Side-chain swaps in a minibinder against a Bacillus phosphatase

The target is D-glycero-alpha-D-manno-heptose-1,7-bisphosphate 7-phosphatase from Bacillus.

Target sequence: MLVSGLQKFVIQLNKDKEKRHYVYAFFLWLNKLGLKVFLYTNQTKIGRGYFTEKELLKGFQKMQQILKDEDVYIDGMYYCPHNSSCDCQKPNIGLLLKATEEHDLCLKDCFLIGDTGSTDMIAAERANMKKILVRTGWGESSLTKYRNLWIETAPDYIAENLLDAVCWIEENFKT

Starting binder sequence: NKEELKKEEKKLKRMLEIVPAILDVLRKMKKAIKGNKKYKEKQKTLKRKIRTNLEILIKLMKEKSKVRRRINA

Predicted complex (target, then binder):
């Protein structure tokens, strides 16, 4: 199972105490289901020179330690550092293909959770994944103001938040 | 029957404001005694209470998701 756009929740753990507990609950629920969990993110600020890949990886290590202190975990992170044409920047699916090779995944059996139609939902469509749009983050604007940027597809489920998305995954997780 | 479902959702939303506040208090207490051998048993108790409240949060969100879907059905 791949989670896109979750990088904002990690940043919010450092800034918004109330939302951190929902993030811990989200990962706990996924871990109890036995699903592999990956972050999947565009990091164009690296290509624009605002920070380095080293700084991103240090932040990810800090996030993993915070989650470990709560007895929850993430299996990995896939990111695109580019600000220009590449095969890995969403909605291109190069990172999803890399994840399948490295972790022996079948994308047809995976879920993509995201908040952005023009990147996350199009990438999931191209990769033939089940796709969930959350209304939190950029999700409401993706469904309204920016719906015209991803007309060719629709989410399999529109979730109120990350926990609602996991509830839907639990009901639709193959047995 | 939507009015009854909306009342239930409202109750769940109120509980979903309370549990994070409890978790914040528990984590502050755990941080305050971190590494102090004098409080080793209290550290274990706080860890269990935090885990229990996270599981309560999961249950509440699951119930809310089911209620919201029934409202929208």
């Amino acid at each position: 199972m791949l989670v896109s756009g979750l990088q904002k929740f990690v940043i919010q753990l450092n800034k918004d105490k109330e939302k951190r507990h929902y993030v811990y609950a989200f990962f706990l629920w996924l871990n109890k289901l036995g699903l592999k969990v990956f972050l999947y993110t565009n990091q164009t600020k690296i290509g624009r020179g605002y920070f380095t890949e080293k700084e991103l990886l240090k932040g990810f290590q800090k996030m993993q330690q915070i989650l470990k202190d709560e007895d929850v975990y993430i299996d990995g992170m896939y990111y695109c550092p580019h600000n220009s044409s590449c095969d890995c920047q969403k909605p291109n699916i190069g990172l999803l293909l890399k994840a399948t090779e490295e972790h022996d995944l079948c994308l047809k059996d995976c879920f993509l959770i995201g908040d952005t139609g023009s990147t996350d939902m199009i990438a999931a469509e191209r990769a033939n994944m089940k796709k969930i749009l959350v209304r939190t983050g950029w999700g409401e604007s993706s469904l309204t103001k920016y719906r015209n940027l991803w007309i060719e597809t629709a989410p399999d489920y529109i979730a109120e938040n990350l926990l609602d998305a996991v509830c839907w995954i639990e009901e639709n997780f193959k047995t | 029957n939507k009015e009854e479902l909306k009342k239930e959702e409202k109750k769940l939303k109120r509980m979903l404001e309370i549990v994070p506040a409890i978790l914040d208090v528990l984590r502050k207490m755990k941080k305050a005694i971190k590494g102090n051998k004098k409080y080793k048993e209290k550290q274990k108790t706080l860890k269990r209470k935090i885990r229990t409240n996270l599981e309560i949060l999961i249950k509440l969100m699951k119930e809310k998701s089911k209620v919201r879907r029934r409202i929208n059905a």

All structures here are predicted, and effects on binding are judged from those models rather than measured.

The first variant carries K30R in the binder's first helix. The starting design has no reliable pose, so the lysine has no assignable contacts. Modelled with the target, the variant is seemingly a much stronger binder, and it becomes the reference, the best design so far. R30 forms a salt bridge with target E70, and its broad guanidinium group may help fix the docking position.

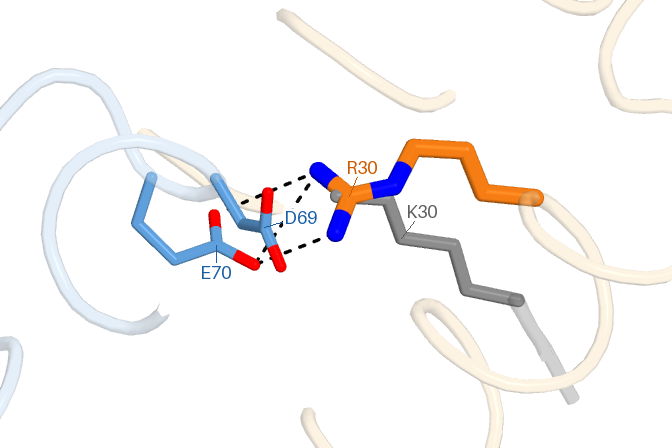
K30R beside target D69 and E70, with the old side chain gray, the new one orange and target residues blue. In every panel, a dashed line is a polar contact in that particular model; some don't hold up in repeat predictions, and the text doesn't count them.

R27F replaces a first-helix arginine that lies against target H21 and Y24 and pairs with E70, but sits near the target's positive R20. With this swap, the binder is predicted to grip better, and the reference now includes it. F27 packs against the same H21, Y24 and E70. Removing repulsion while keeping a large packing surface probably outweighs the lost salt bridge.

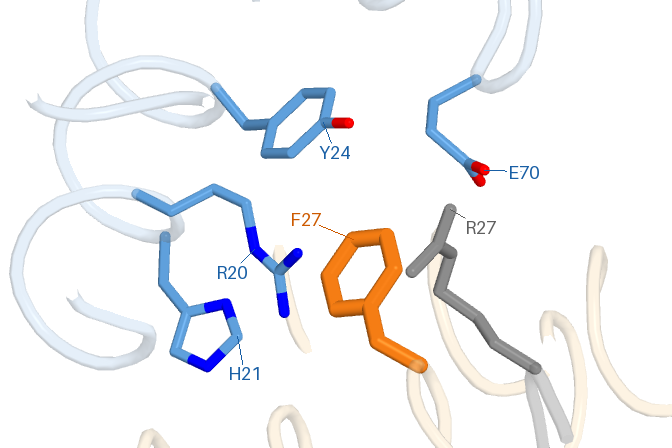
R27F with target R20, H21, Y24 and E70.

I58F enlarges a second-helix residue that rests on target A25, L28 and W29. The variant is expected to bind far worse and is dropped. No reliable pose emerges, perhaps because the rigid ring cannot fit where isoleucine does.

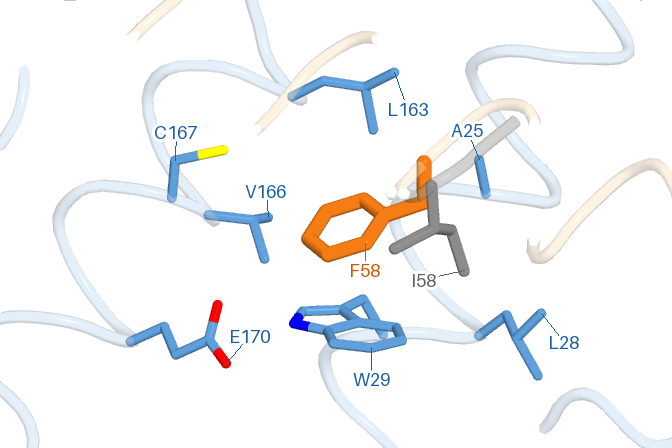
I58F with target A25, L28, W29 and their neighbors.

I58T puts a smaller, polar residue on that same nonpolar patch. The model rates it as likely much looser than the reference, so isoleucine stays. T58 hydrogen-bonds to the backbone of target A25 and touches W29, but loses L28. One hydrogen bond seems a poor exchange for a closely fitting hydrocarbon surface.

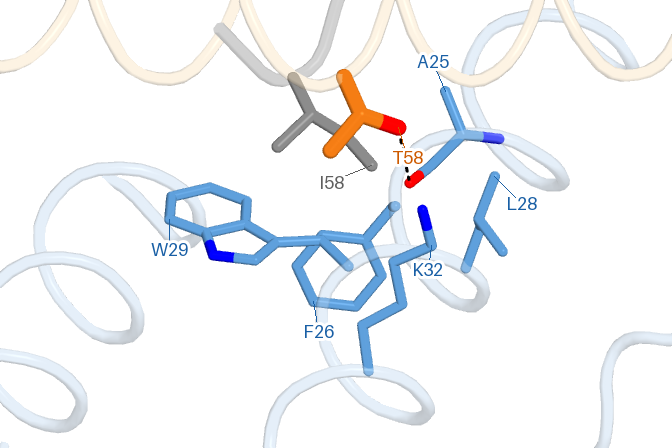
I58T with target A25, F26, L28, W29 and K32.

The next variant combines D24E and E55K. Binder D24 touches target K17 and hydrogen-bonds through its backbone to H21, while binder E55 pairs with target K32. The complex is predicted to form less readily, and neither swap is kept. E24 only grazes H21, and K55 faces K32 with like charge. Turning attraction into repulsion is a plausible cause, though the swaps are not separated.

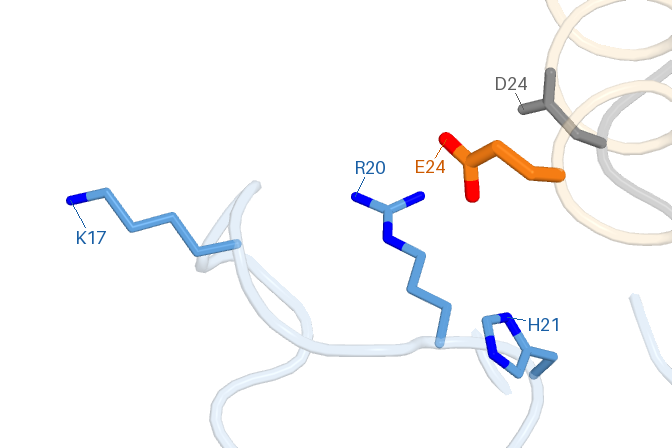
D24E near target K17, R20 and H21.

L57I and I58L exchange neighboring isomers in the second helix. L57 covers target H21, Y22 and A25, and I58 covers A25, L28 and W29. In the model, this variant is seemingly a much weaker binder, and it is set aside. I57 scarcely reaches H21 and A25, while L58 shifts to W29 and K32. Since the nonpolar character is unchanged, branching probably matters at one or both positions.

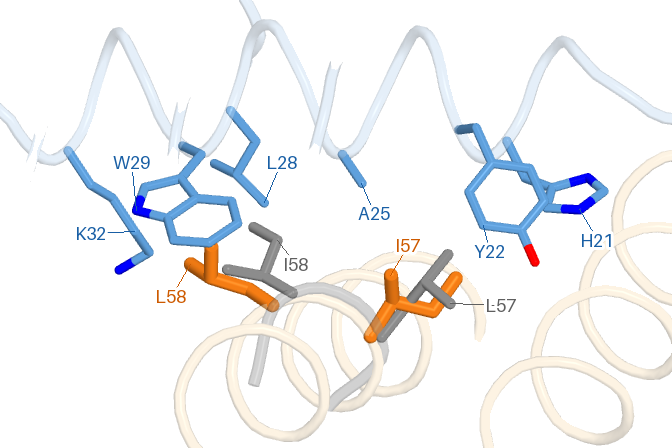
L57I and I58L with target H21, Y22, A25, L28, W29 and K32.

P20N comes together with K62R. Binder P20, in the first helix, rests on target Y22 and makes a backbone hydrogen bond to H21. Binder K62, in the second, lies on target W29 and pairs with E170. With both swaps, the predicted grip is far better, and this becomes the reference. N20 hydrogen-bonds to target E18, H21 and Y22, while R62 keeps the lysine's partners. Wider contact or the removal of a helix-straining proline may help, but neither swap can be credited alone.

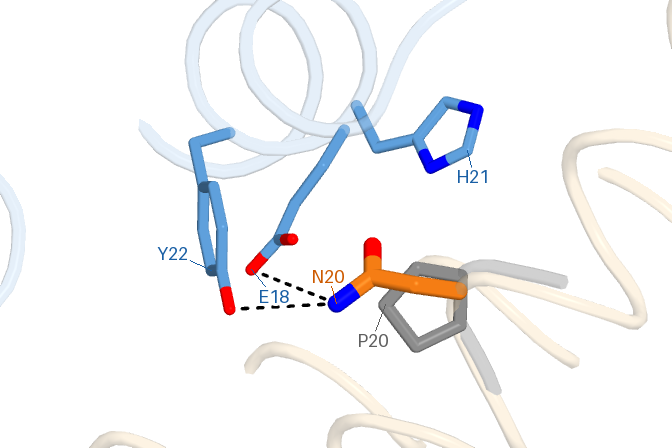
P20N with target E18, H21 and Y22.

N1G changes the binder's first residue, which has no lasting contact with the target. The variant is expected to bind about equally, and the reference stands. Glycine makes no steady contact either.

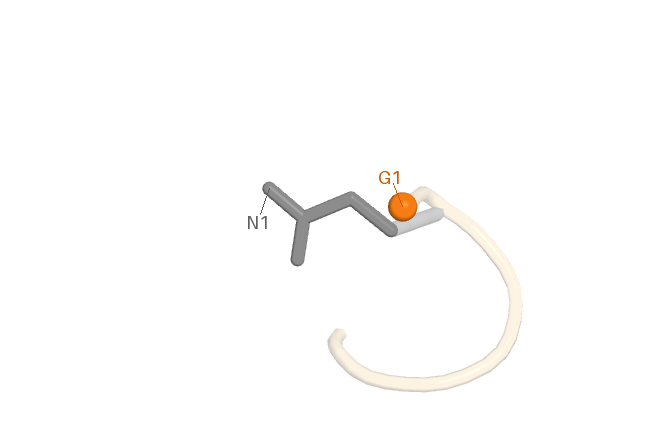
N1G, with no target residue close enough to draw.

S65T alters a second-helix serine that hydrogen-bonds to target D164 and touches D164 and C167. Predicted binding is on par with the reference, so the swap is not adopted. T65 keeps the packing without the hydrogen bond, suggesting that the bond is dispensable.

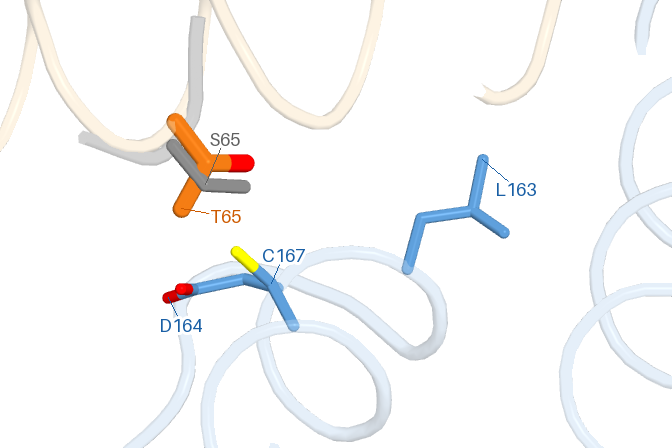
S65T with target L163, D164 and C167.

R62M and R69E replace two second-helix arginines. R62 lies on target W29 and pairs with E170, while R69 lies on target Y157 and pairs with E171. The complex is predicted to form far less readily, and both arginines remain. There is no reliable pose to inspect. Losing both positive charges and placing a glutamate near this acidic stretch of the target may explain the result.

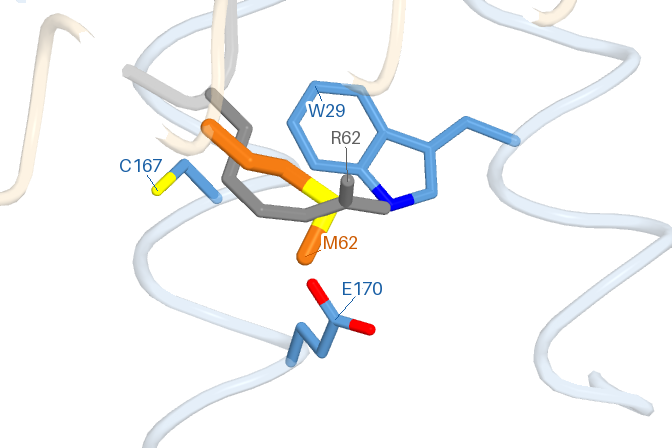
R62M with target W29, C167 and E170.

K47R and R51K trade basic residues in the second helix. K47 pairs with target D71, while R51 touches target L28 and hydrogen-bonds to the backbone of E70 and D71. The modelled variant is seemingly a much weaker binder and is dropped. R47 keeps its salt bridge, but K51 retains only L28. The likeliest loss is arginine's ability to bridge neighboring backbone groups, although the two swaps are not tested apart.

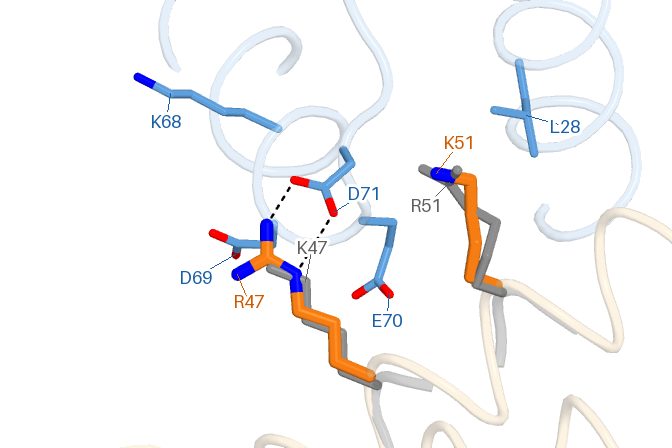
K47R and R51K with target L28 and the stretch from K68 to D71.

The following variant joins D24T and S65I. Binder D24 now touches and hydrogen-bonds to target H21, and binder S65 is bonded to target D164, beside C167. With this pair, the binder is predicted to grip better, and both swaps enter the reference. T24 only brushes target D16 and H21, whereas I65 packs against L163, D164 and C167. Binder R69 also gains a salt bridge to D164. Fuller nonpolar packing may account for the gain, though T24 could contribute.

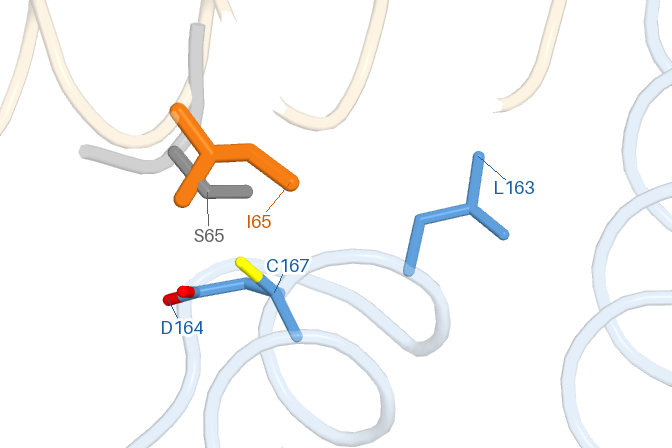
S65I with target L163, D164 and C167.

F27M replaces the ring that now contacts target R20, H21, Y24 and E70. The variant is expected to bind about equally, and phenylalanine stays. M27 keeps all these partners except E70, so the site seems to need uncharged bulk more than aromaticity.

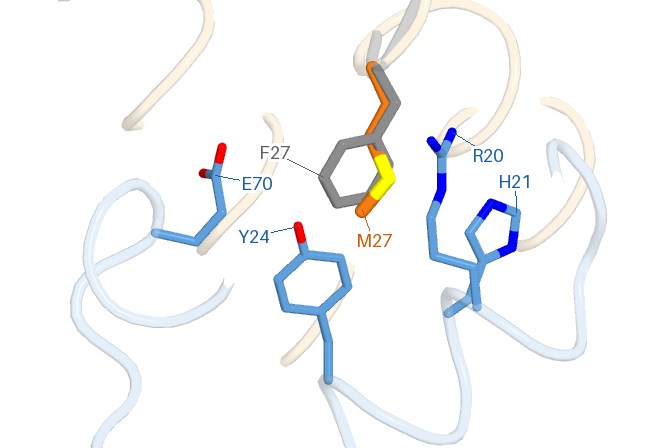
F27M with target R20, H21, Y24 and E70.

R51M and L57R remove one arginine and add another. Binder R51 holds the backbone of target E70 and D71, and binder L57 covers target H21, Y22 and A25. The prediction is for a much looser binder, so the reference is unchanged. M51 touches L28 and D71 but cannot donate the hydrogen bonds, and R57 contacts only H21. Either the lost bonds or a charge in place of nonpolar packing could be responsible.

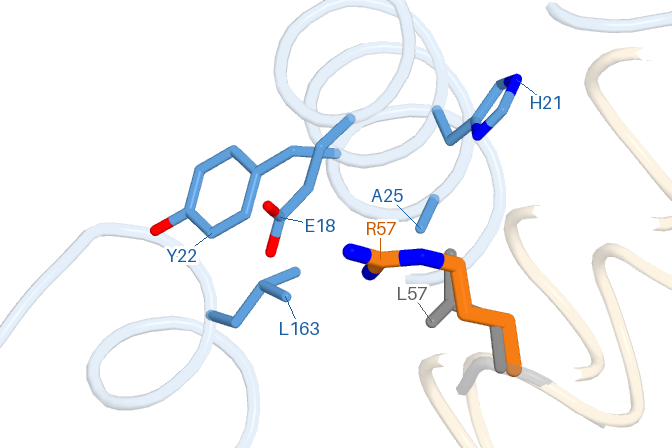
L57R with target E18, H21, Y22, A25 and L163.

R62Q neutralizes the binder arginine that meets target W29 and E170. The complex is predicted to form about as readily, and the swap is not retained. Q62 still lies on W29 and hydrogen-bonds to E170, so a long polar side chain apparently suffices.

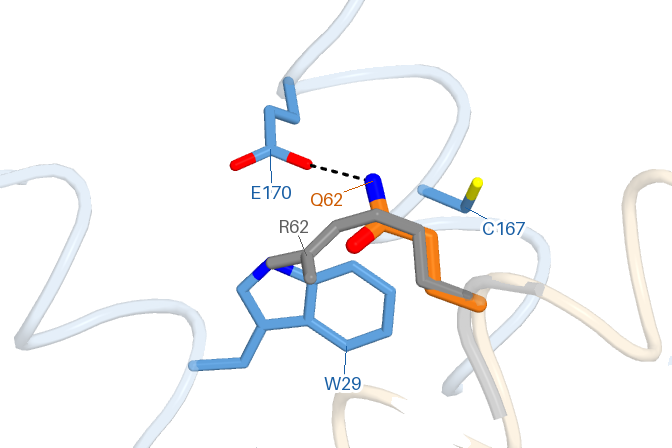
R62Q with target W29, C167 and E170.

L16I and I50V alter one residue in each binder helix. L16 grazes target Y22, and I50 rests against target E70. The modelled variant is seemingly no different as a binder, and the reference holds. I16 still grazes Y22 and V50 scarcely reaches E70, which suggests that both contacts are peripheral.

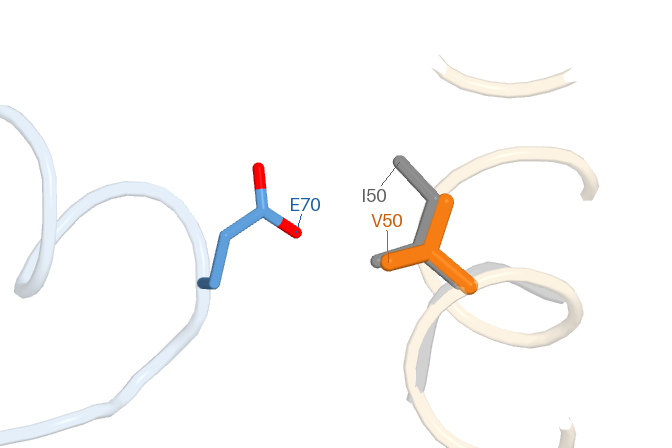
I50V beside target E70.

R62W and I65H bring rings into the second helix. R62 meets target W29 and E170, and I65 covers target L163, D164 and C167. With these swaps, the predicted grip is far worse, and both are discarded. W62 spreads across W29, C167, E170 and E171, while H65 touches C167 and hydrogen-bonds to E171 but leaves L163 and D164. Distant binder residues N20, F27 and R30 also lose contacts, so the rings may push the whole binder out of position.

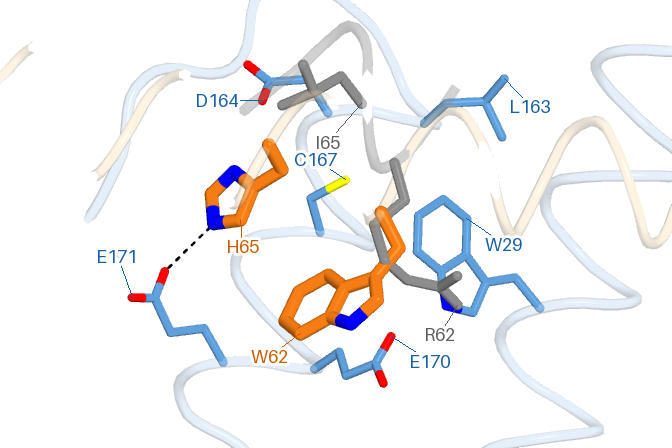
R62W and I65H with target W29, L163, D164, C167, E170 and E171.

N20L is paired with K64L. Binder N20 touches target E18 and Y22 and hydrogen-bonds to H21 and Y22, while binder K64 has no steady partner. The variant is expected to bind about equally and is not carried forward. L20 packs against E18, H21 and Y22, and L64 stays clear of the target. Packing can apparently stand in for hydrogen bonds at position 20.

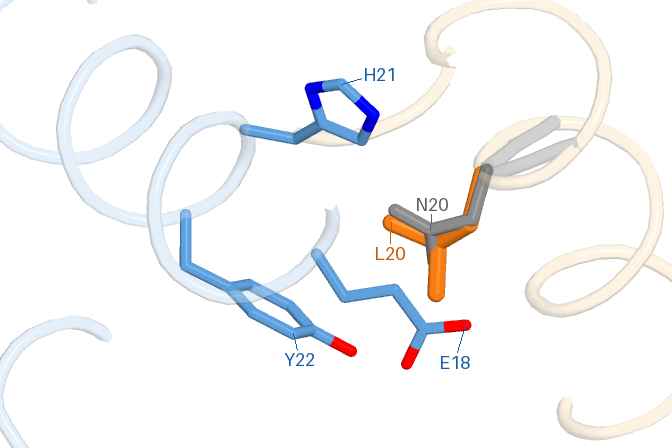
N20L with target E18, H21 and Y22.

The best design overall carries P20N, D24T, R27F, K30R, K62R and S65I. It has a confidently modelled interface and is predicted to bind far better than the start.

Final binder sequence: NKEELKKEEKKLKRMLEIVNAILTVLFKMRKAIKGNKKYKEKQKTLKRKIRTNLEILIKLMREKIKVRRRINA

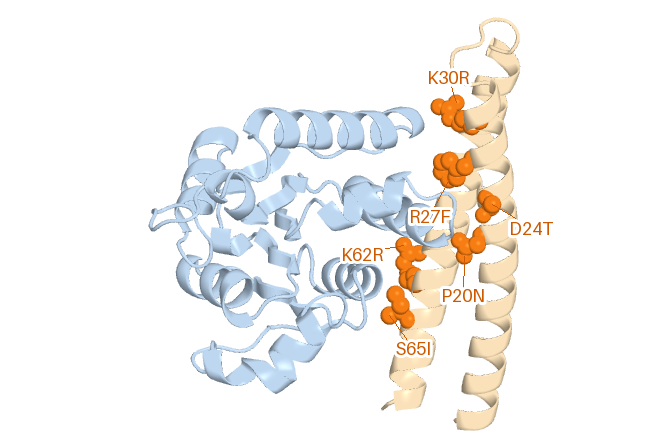
The final complex, with the target pale blue, the binder pale orange and side chains that differ from the start as orange spheres.

The predictions favor a closely fitted nonpolar center, with binder L57 and I58 on the target helix bearing H21, Y22, A25, L28 and W29. Beside it, they favor phenylalanine or methionine at binder position 27, asparagine or leucine at 20, and isoleucine at 65, facing target L163 and C167. Around the edge, they favor complementary polar groups: binder R30 and R51 at target D69 to D71, binder E55 opposite target K32, binder R69 near target D164 and E171, and arginine or glutamine at binder position 62 for target W29 and E170.

The models disfavor a ring or a small polar residue at binder position 58, and like charges facing target R20, K32 or E171. Variants that reshape the 57–58 pair, replace R51, or put rings at both 62 and 65 also fare poorly. Apart from those at positions 27, 30, 58 and 62, most of these preferences rest on paired swaps and are correspondingly less certain.